# Recognition of an acidic, aromatic helical surface by a nanobody

The target was a DUF1801 domain-containing protein from *Staphylococcus*, and the sequence used may be only one domain of it. The site considered here is helical and poses a mixed chemical problem. Carboxylates invite positive charge and hydrogen bonds, yet they lie among aromatic rings that reward flat, partly nonpolar side chains. A binder has to satisfy both without burying a charge unpaired. All structures and binding effects described below were inferred by computation; none was measured.

Target sequence: MESTDVIVQKNGTFILGFSKAKPHFAVAPEKHTLDTFAKEIEKTGYQMTKMFMKIKWTDEVNYTLLYDIIDFNIHDKKDSRFFWRQ

Starting nanobody sequence: QVQLQESGGGLVQSGGSLRLSCAASRNSSGFNPGGWYRQAPGNQRELVASIYSNGYTIYVDSVKGRFTISRDIAENTVYLQMNSLNPEDTAVYYCKGRFDEYGRYYYYWGKGTQVTVSS

The two are predicted to dock like this:
């Protein structure tokens, strides 16, 4: 069963992706951003892979972390000429 | 509503330093993130620096190594230390912050403070 993807982009560059699975949704902000926020993600208890963090449907959503991730990508990639980080 | 009040602007000689402060007028949880922007005559407002909930910072290339953003969570205040100033840094500096008010997120801008760097 294929999961549903939602992609957020700005000025032709990828900012954030969401995909739905049965126990959780996955948040894909690119590896660089996961690495940058790794300690804050660990504090939430969300499971994290190289490319995703996973928020169970029963978890509380940490909106501060999500807003920071989005804002960071917008600013860090403001001059990007590529859809993906190189 | 939250009002942001900048202070610390003024006239300074090239090579000098200034420290900008931006305090929120109300007791609310904020500056997550916080940031500083600037606008010179004839230019668009541009990001100078931002600071995130995890303490990570972003700087525009032209200020890296010279400017430092910081935040005092307990005082609900964000700062910009500006060293080695040059005339190209002349601009109106604005703070910006995201605040949580009764479960909703709002972004606020300060009124701006003039920084003028003489040669």
């Amino acid at each position: 069963m294929e999961s549903t993807d939602v992609i957020v982009q700005k000025n032709g560059t990828f900012i954030l992706g969401f995909s739905k699975a049965k126990p959780h949704f996955a948040v894909a902000p690119e590896k660089h951003t996961l690495d940058t926020f790794a300690k804050e993600i660990e504090k939430t208890g969300y499971q994290m892979t190289k490319m995703f963090m996973k928020i169970k449907w029963t978890d509380e959503v940490n909106y501060t972390l999500l807003y920071d991730i989005i804002d960071f990508n917008i600013h860090d990639k403001k001059d990007s000429r590529f859809f993906w980080r190189q | 509503q939250v009002q942001l009040q900048e202070s610390g602007g003024g006239l300074v000689q090239s090579g000098g330093s200034l420290r900008l402060s931006c305090a929120a007028s109300r007791n609310s949880s904020g500056f997550n993130p916080g940031g500083w922007y600037r606008q010179a005559p004839g230019n668009q407002r541009e990001l100078v620096a931002s600071i995130y909930s995890n303490g990570y910072t972003i700087y525009v290339d032209s200020v890296k190594g010279r400017f430092t953003i910081s935040r005092d969570i307990a005082e609900n205040t964000v700062y910009l230390q500006m060293n080695s100033l040059n005339p190209e840094d002349t601009a109106v500096y604005y703070c910006k912050g995201r605040f949580d008010e009764y479960g909703r997120y709002y972004y606020y801008w300060g009124k701006g403070t003039q920084v003028t760097v003489s040669s």

Residues are numbered sequentially along each chain. On the target, the site comprises Thr36, Phe37, Glu40, Lys43, Tyr63, Thr64, Tyr67, Asp68, Asp71, Phe72 and His75. The starting nanobody was the first reference.

## 1. Glutamine in place of Asn54

With glutamine in place of Asn54, in CDR2, the mutant underperformed the reference in silico. The replacement kept the amide and lengthened the side chain. No reliable pose could be modelled before or after the change, so the contacts offer no explanation. The starting nanobody remained the reference.

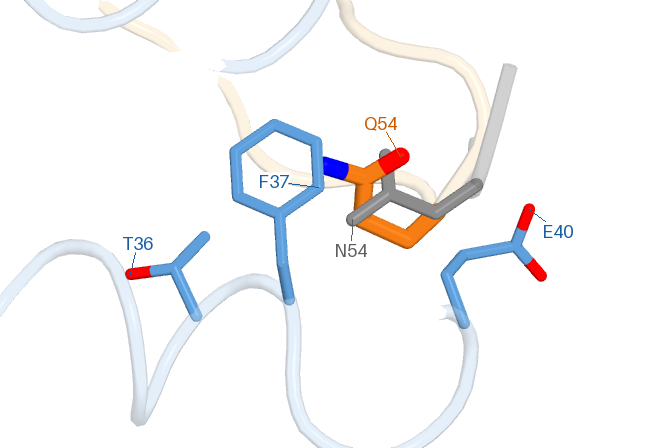
Close-up of glutamine (orange) in place of Asn54 (gray), with target residues Thr36, Phe37 and Glu40 in blue. Here and below, any dashes link polar atoms that lie close in one sampled model; only those that persist from model to model count as bonds in the text.

## 2. Leucine in place of Asn54

Leucine in place of Asn54 gave a mutant that was less likely to bind than the reference, by the model. This replacement exchanged a polar amide for a purely nonpolar side chain. Again neither version had a trustworthy pose, and the cause stayed open. The reference did not change.

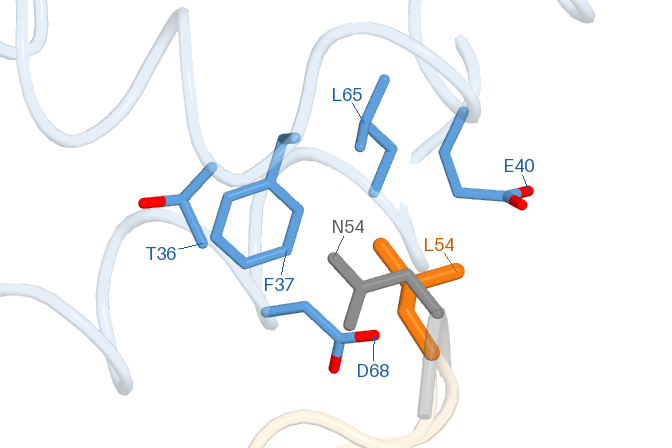
Close-up of leucine in place of Asn54, with target residues Thr36, Phe37, Glu40, Leu65 and Asp68.

## 3. Replacements at positions 30, 33 and 54

This mutant combined arginine in place of Gly30, tyrosine in place of Pro33 and glutamine in place of Asn54, and it was predicted to improve binding greatly. It became the new reference. A well-defined interface now appeared in the model: Tyr33, in CDR1, lay against the target's His75, and Gln54 lay against its Glu40. Arg30 made no lasting contact. An aromatic side chain plausibly suits His75, but the replacements arrived together. Since glutamine at position 54 had not helped on its own, the gain presumably needed at least one of the other two.

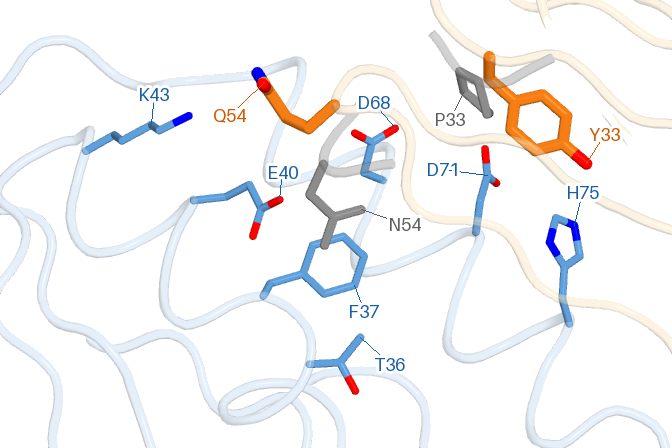
Close-up of glutamine in place of Asn54 and tyrosine in place of Pro33, with target residues including Glu40, Asp68, Asp71 and His75.

## 4. Replacements at positions 32, 53 and 98

Serine in place of Asn32, glycine in place of Ser53 and valine in place of Arg98 together made a mutant that came out far behind the reference in the prediction. In the reference, Asn32 hydrogen-bonded to the target's Thr64, and Ser53 bonded to Asp68 through both backbone and side chain. Arg98, in CDR3, packed against Tyr67 and formed salt bridges with Asp68 and Asp71. The mutant had no dependable pose. Loss of the positive charge opposite two aspartates may have contributed, though the replacements were not separated. The reference stood.

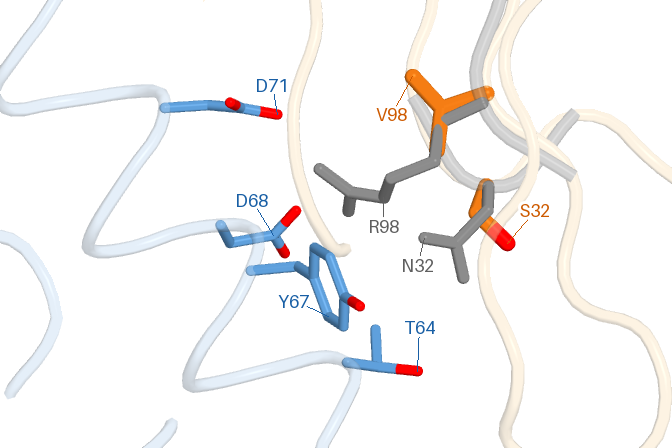
Close-up of valine in place of Arg98 and serine in place of Asn32, laid onto the earlier design's pose, with target residues Thr64, Tyr67, Asp68 and Asp71.

## 5. Glycine in place of Tyr52

With glycine in place of Tyr52, the mutant was far less likely to bind than the reference, by the model. Tyr52, in CDR2, had packed against the target's Asp68, Asp71, Phe72 and His75, and had hydrogen-bonded to His75. Glycine has no side chain with which to do any of this, which probably explains why the modelled interface was lost. The reference was retained.

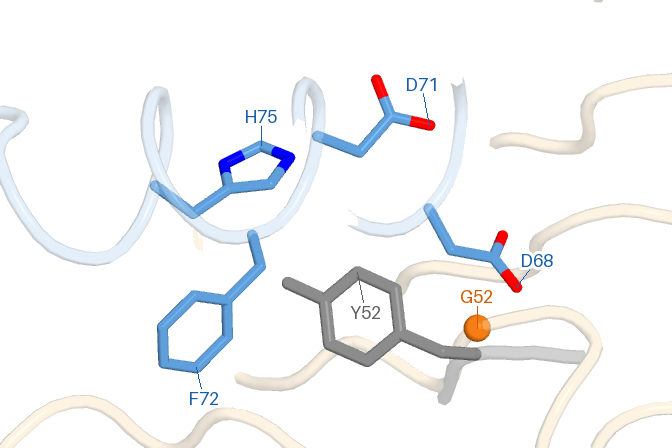
Close-up of glycine in place of Tyr52, with target residues Asp68, Asp71, Phe72 and His75.

## 6. Asparagine in place of Ser50

Asparagine in place of Ser50 was predicted to impair binding severely. Ser50, in CDR2, had hydrogen-bonded to the target's His75; Asn50 bonded to Asp71 instead. Around it, Tyr52 gained hydrogen bonds to Asp71 and to the backbone of Phe72 but lost its contacts with His75, as did Tyr33. The larger side chain may have disturbed its neighbours. New hydrogen bonds did not compensate in the prediction, and the reference was kept.

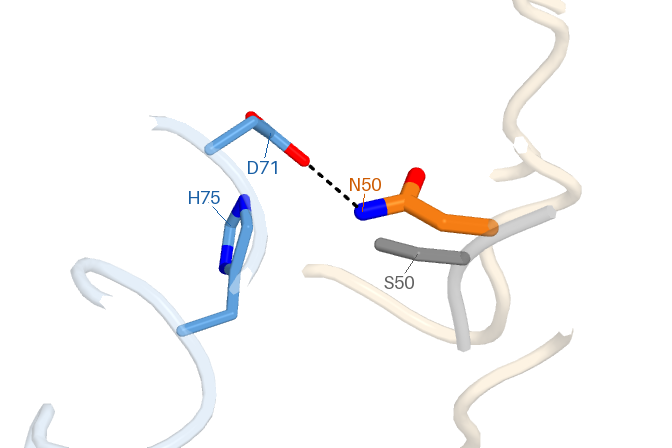
Close-up of asparagine in place of Ser50, with target residues Asp71 and His75.

## 7. Replacements at positions 33, 54 and 105

The mutant with threonine in place of Tyr33, proline in place of Gln54 and leucine in place of Tyr105 underperformed the reference by a wide margin in silico. Besides the contacts of Tyr33 with His75 and of Gln54 with Glu40, it gave up those of Tyr105, in CDR3. That tyrosine had packed against the target's Tyr63, Thr64 and Tyr67 and had hydrogen-bonded to both the side chain and the backbone of Thr64. Leucine cannot form such side-chain hydrogen bonds, a likely but unisolated handicap. No credible pose remained, and the reference was unchanged.

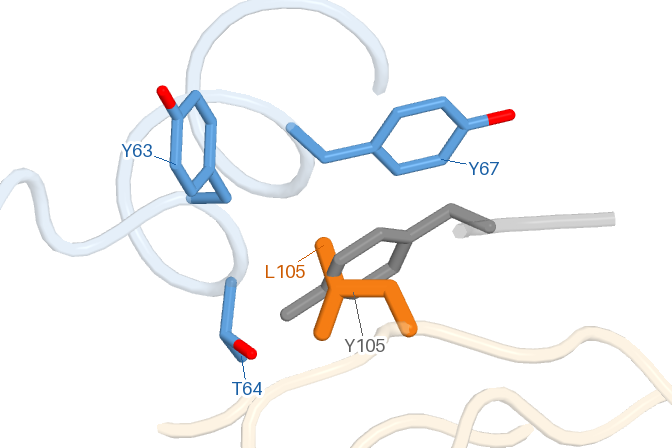
Close-up of leucine in place of Tyr105, with target residues Tyr63, Thr64 and Tyr67.

## 8. Replacements at positions 33, 52 and 54

Threonine in place of Tyr33, threonine in place of Tyr52 and tyrosine in place of Gln54 yielded a mutant that fell far behind the reference in the prediction. The first two replacements removed aromatic rings that had faced His75 and, for Tyr52, also Asp68, Asp71 and Phe72. The third placed a ring where Gln54 had met Glu40. The model could not settle on a pose. Loss of aromatic surface was probably part of the reason, and the reference stayed in place.

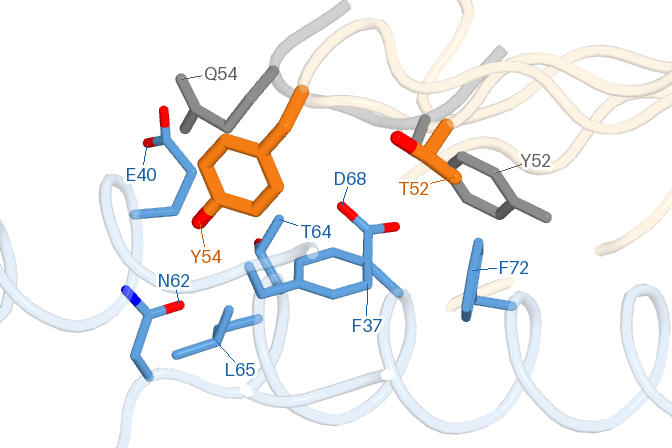
Close-up of threonine in place of Tyr52 and tyrosine in place of Gln54, with target residues including Phe37, Glu40, Asp68 and Phe72.

## 9. Replacements at positions 33, 58 and 107

A mutant with proline in place of Tyr33, leucine in place of Ile58 and aspartate in place of Tyr107 was predicted to bind much less well than the reference. Pro33 lost the contact with His75. Leu58, in CDR2, kept Ile58's packing against Phe72 and His75 and added Asp76. Tyr107, in CDR3, had packed against and hydrogen-bonded to Asp71, whereas Asp107 made only a marginal contact with Tyr67. Tyr52 reached Phe37 and bonded to Asp71 but let go of His75, as did Ser50. A negative charge near Asp71 was plausibly unfavourable, although the effects cannot be divided. The reference was not replaced.

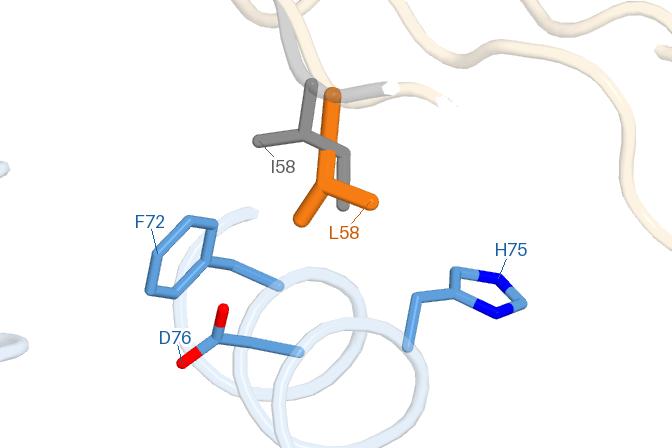
Close-up of leucine in place of Ile58, with target residues Phe72, His75 and Asp76.

## 10. Glycine in place of Tyr105

Glycine in place of Tyr105 made the mutant far less likely to bind, by the model. The packing against Tyr63 and Thr64 and the hydrogen bonds to Thr64 disappeared, leaving a slight touch on Tyr67. Here the replacement stood alone, so the predicted loss can be assigned to this position: glycine supplies neither ring nor hydroxyl. The reference carried on.

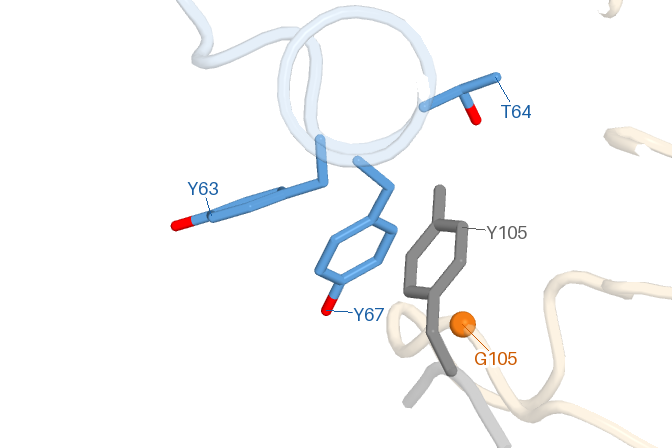
Close-up of glycine in place of Tyr105, with target residues Tyr63, Thr64 and Tyr67.

## 11. Histidine in place of Tyr52

Histidine in place of Tyr52 led to a large predicted impairment of binding. The replacement was still aromatic and polar, yet no pose could be trusted, and Tyr52's contacts with Asp68, Asp71, Phe72 and His75 were not recovered. Histidine is smaller and lacks the phenolic hydroxyl, which may be why it was no substitute. The reference remained as before.

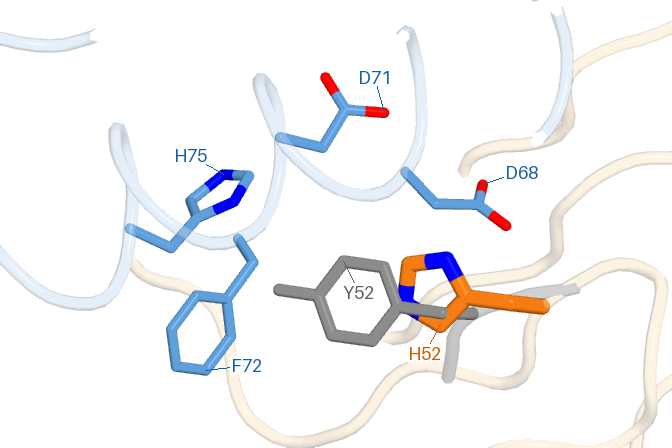
Close-up of histidine in place of Tyr52, with target residues Asp68, Asp71, Phe72 and His75.

## 12. Replacements at positions 33, 53 and 56

The mutant bearing proline in place of Tyr33, arginine in place of Ser53 and phenylalanine in place of Tyr56 greatly underperformed the reference in silico. Pro33 made no stable contact. Arg53 packed against Thr64 but lost both of Ser53's hydrogen bonds to Asp68. Phe56, in CDR2, kept Tyr56's packing against Thr36 and Phe72 and added Phe37. Elsewhere, Arg98 lost its salt bridge with Asp71, and Asp100 replaced Asn32 as a hydrogen-bonding partner of Thr64. Positive charge at position 53 evidently did not guarantee pairing with Asp68, but no single replacement can be blamed. The reference was preserved.

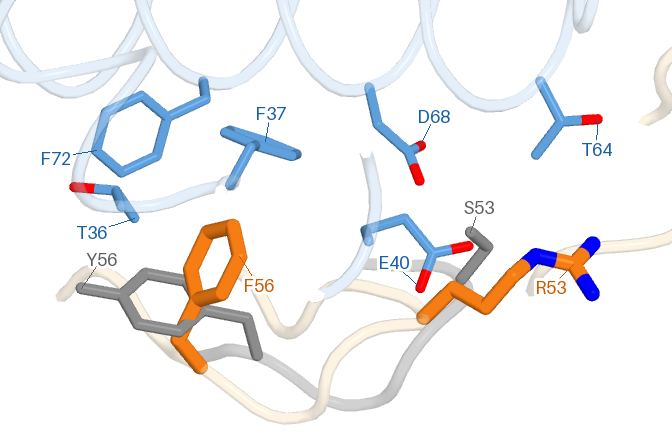
Close-up of phenylalanine in place of Tyr56 and arginine in place of Ser53, with target residues including Thr36, Phe37, Thr64, Asp68 and Phe72.

## 13. Replacements at positions 52, 56 and 98

Lysine in place of Tyr52, aspartate in place of Tyr56 and asparagine in place of Arg98 produced a mutant that came out far behind in the prediction. Two aromatic side chains were gone, along with the arginine that had paired with Asp68 and Asp71, and no firm pose was found. Asparagine is uncharged and cannot restore those salt bridges, a probable but unseparated cost. The reference held.

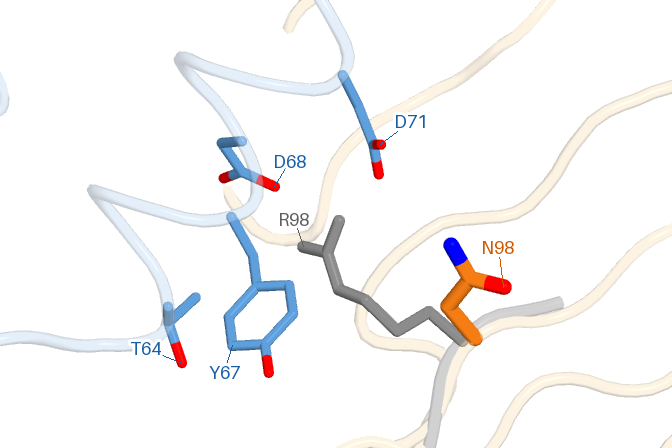
Close-up of asparagine in place of Arg98, laid onto the earlier design's pose, with target residues Thr64, Tyr67, Asp68 and Asp71.

## 14. Aspartate in place of Tyr106

With aspartate in place of Tyr106, in CDR3, the mutant outperformed the reference in silico and became the new reference. Neither side chain had a lasting contact with the target. The only change noted was that Tyr52 now also packed against Phe37. That extra contact may have helped, but the contacts do not show how position 106 brought it about.

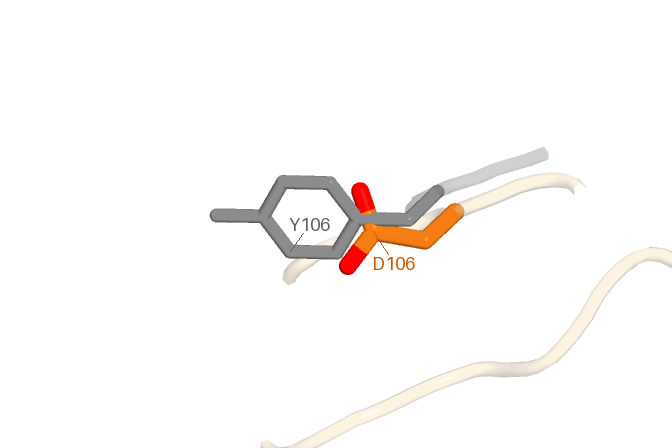
Close-up of aspartate in place of Tyr106, with no target residue close enough to be drawn.

## 15. Leucine in place of Tyr56

Leucine in place of Tyr56 left the mutant about level with the reference in the prediction. Leu56 kept the packing against Thr36 and exchanged Phe72 for Phe37. Tyr33 and Ser50 lost their contacts with His75, and Tyr52 its packing against Asp71. A nonpolar side chain seems tolerable here, perhaps because it can still cover nonpolar surface. The reference was not updated.

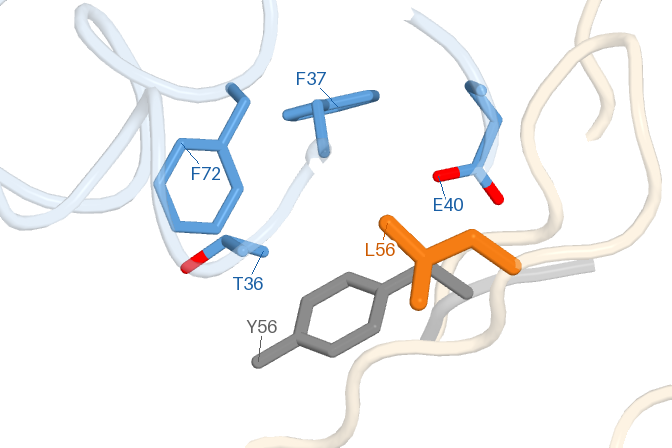
Close-up of leucine in place of Tyr56, with target residues Thr36, Phe37, Glu40 and Phe72.

## 16. Serine in place of Ile58

The mutant with serine in place of Ile58 was more likely to bind than the reference, by the model, and took over as the reference. This happened although Ile58's packing against Phe72 and His75 vanished, as did Ser50's hydrogen bond to His75 and Tyr52's packing against it. The contacts do not explain the gain; they suggest only that these interactions were dispensable in this setting.

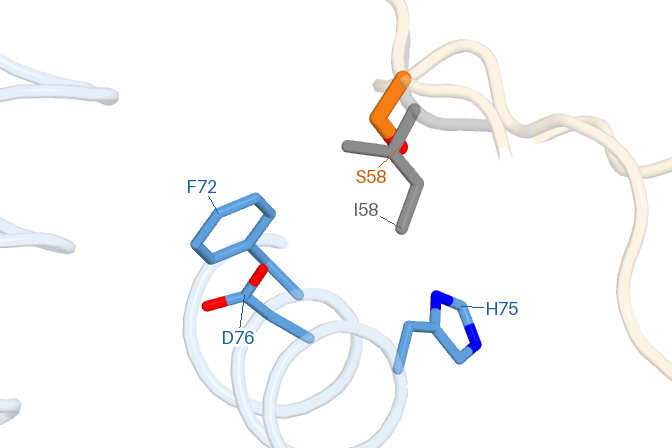
Close-up of serine in place of Ile58, with target residues Phe72, His75 and Asp76.

## 17. Replacements at positions 52, 105 and 107

Isoleucine in place of Tyr52, leucine in place of Tyr105 and phenylalanine in place of Tyr107 together were predicted to impair binding severely. The three tyrosines had contacted Phe37, Asp68, Asp71, Phe72, Tyr63, Thr64 and Tyr67, with hydrogen bonds to His75, Thr64 and Asp71. None of the new side chains carries a hydroxyl, and no solid pose survived. Lost polarity is a reasonable inference, shared among all three positions.

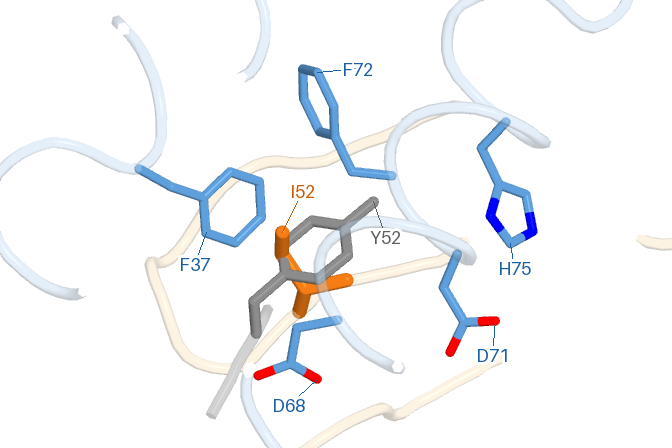
Close-up of isoleucine in place of Tyr52, with target residues Phe37, Asp68, Asp71, Phe72 and His75.

## The overall best design

The best design was therefore the mutant from section 16, with Arg30, Tyr33, Gln54, Ser58 and Asp106 as its differences from the start. It was predicted to bind far better than the starting nanobody.

Final nanobody sequence: QVQLQESGGGLVQSGGSLRLSCAASRNSSRFNYGGWYRQAPGNQRELVASIYSQGYTSYVDSVKGRFTISRDIAENTVYLQMNSLNPEDTAVYYCKGRFDEYGRYDYYWGKGTQVTVSS

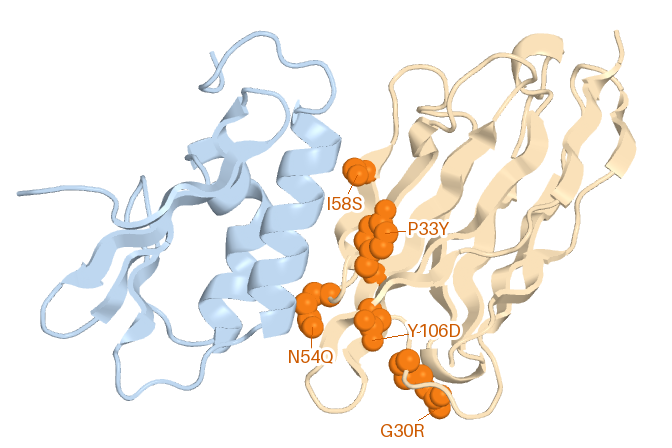
The whole final complex, with the target in pale blue, the binder in pale orange and the side chains that differ from the start as orange spheres.

## What this target wants from a binder

The predictions favor tyrosine at binder positions 52 and 105 most clearly. Tyr52 covers Phe37, Asp68, Asp71 and Phe72 and hydrogen-bonds to His75; every replacement tried there fared far worse, including glycine and histidine on their own. Tyr105 serves Tyr63, Thr64 and Tyr67, and glycine alone was enough to undo it.

Support is more tentative where replacements came only in company. Arg98 matches the acidic pair Asp68 and Asp71, and an uncharged side chain there looks unwise. Tyr107 is best kept beside Asp71, Ser53 beside Asp68 and Glu40, and Asn32 beside Thr64. Tyr33 appears useful against His75, though that contact could lapse without a clear predicted penalty. Gln54 meets Glu40 and Lys43 in the final model, but glutamine did not help the starting design by itself.

Position 50 favors small serine over asparagine, even though serine's hydrogen bond to His75 proved expendable. Position 56 accepts tyrosine or leucine about equally. Serine at position 58 and aspartate at position 106 are favored for reasons the contacts do not reveal. Overall, the predictions favor tyrosines that combine a ring with a hydroxyl, plus one well-placed arginine, and advise against stripping either from the centre of the site.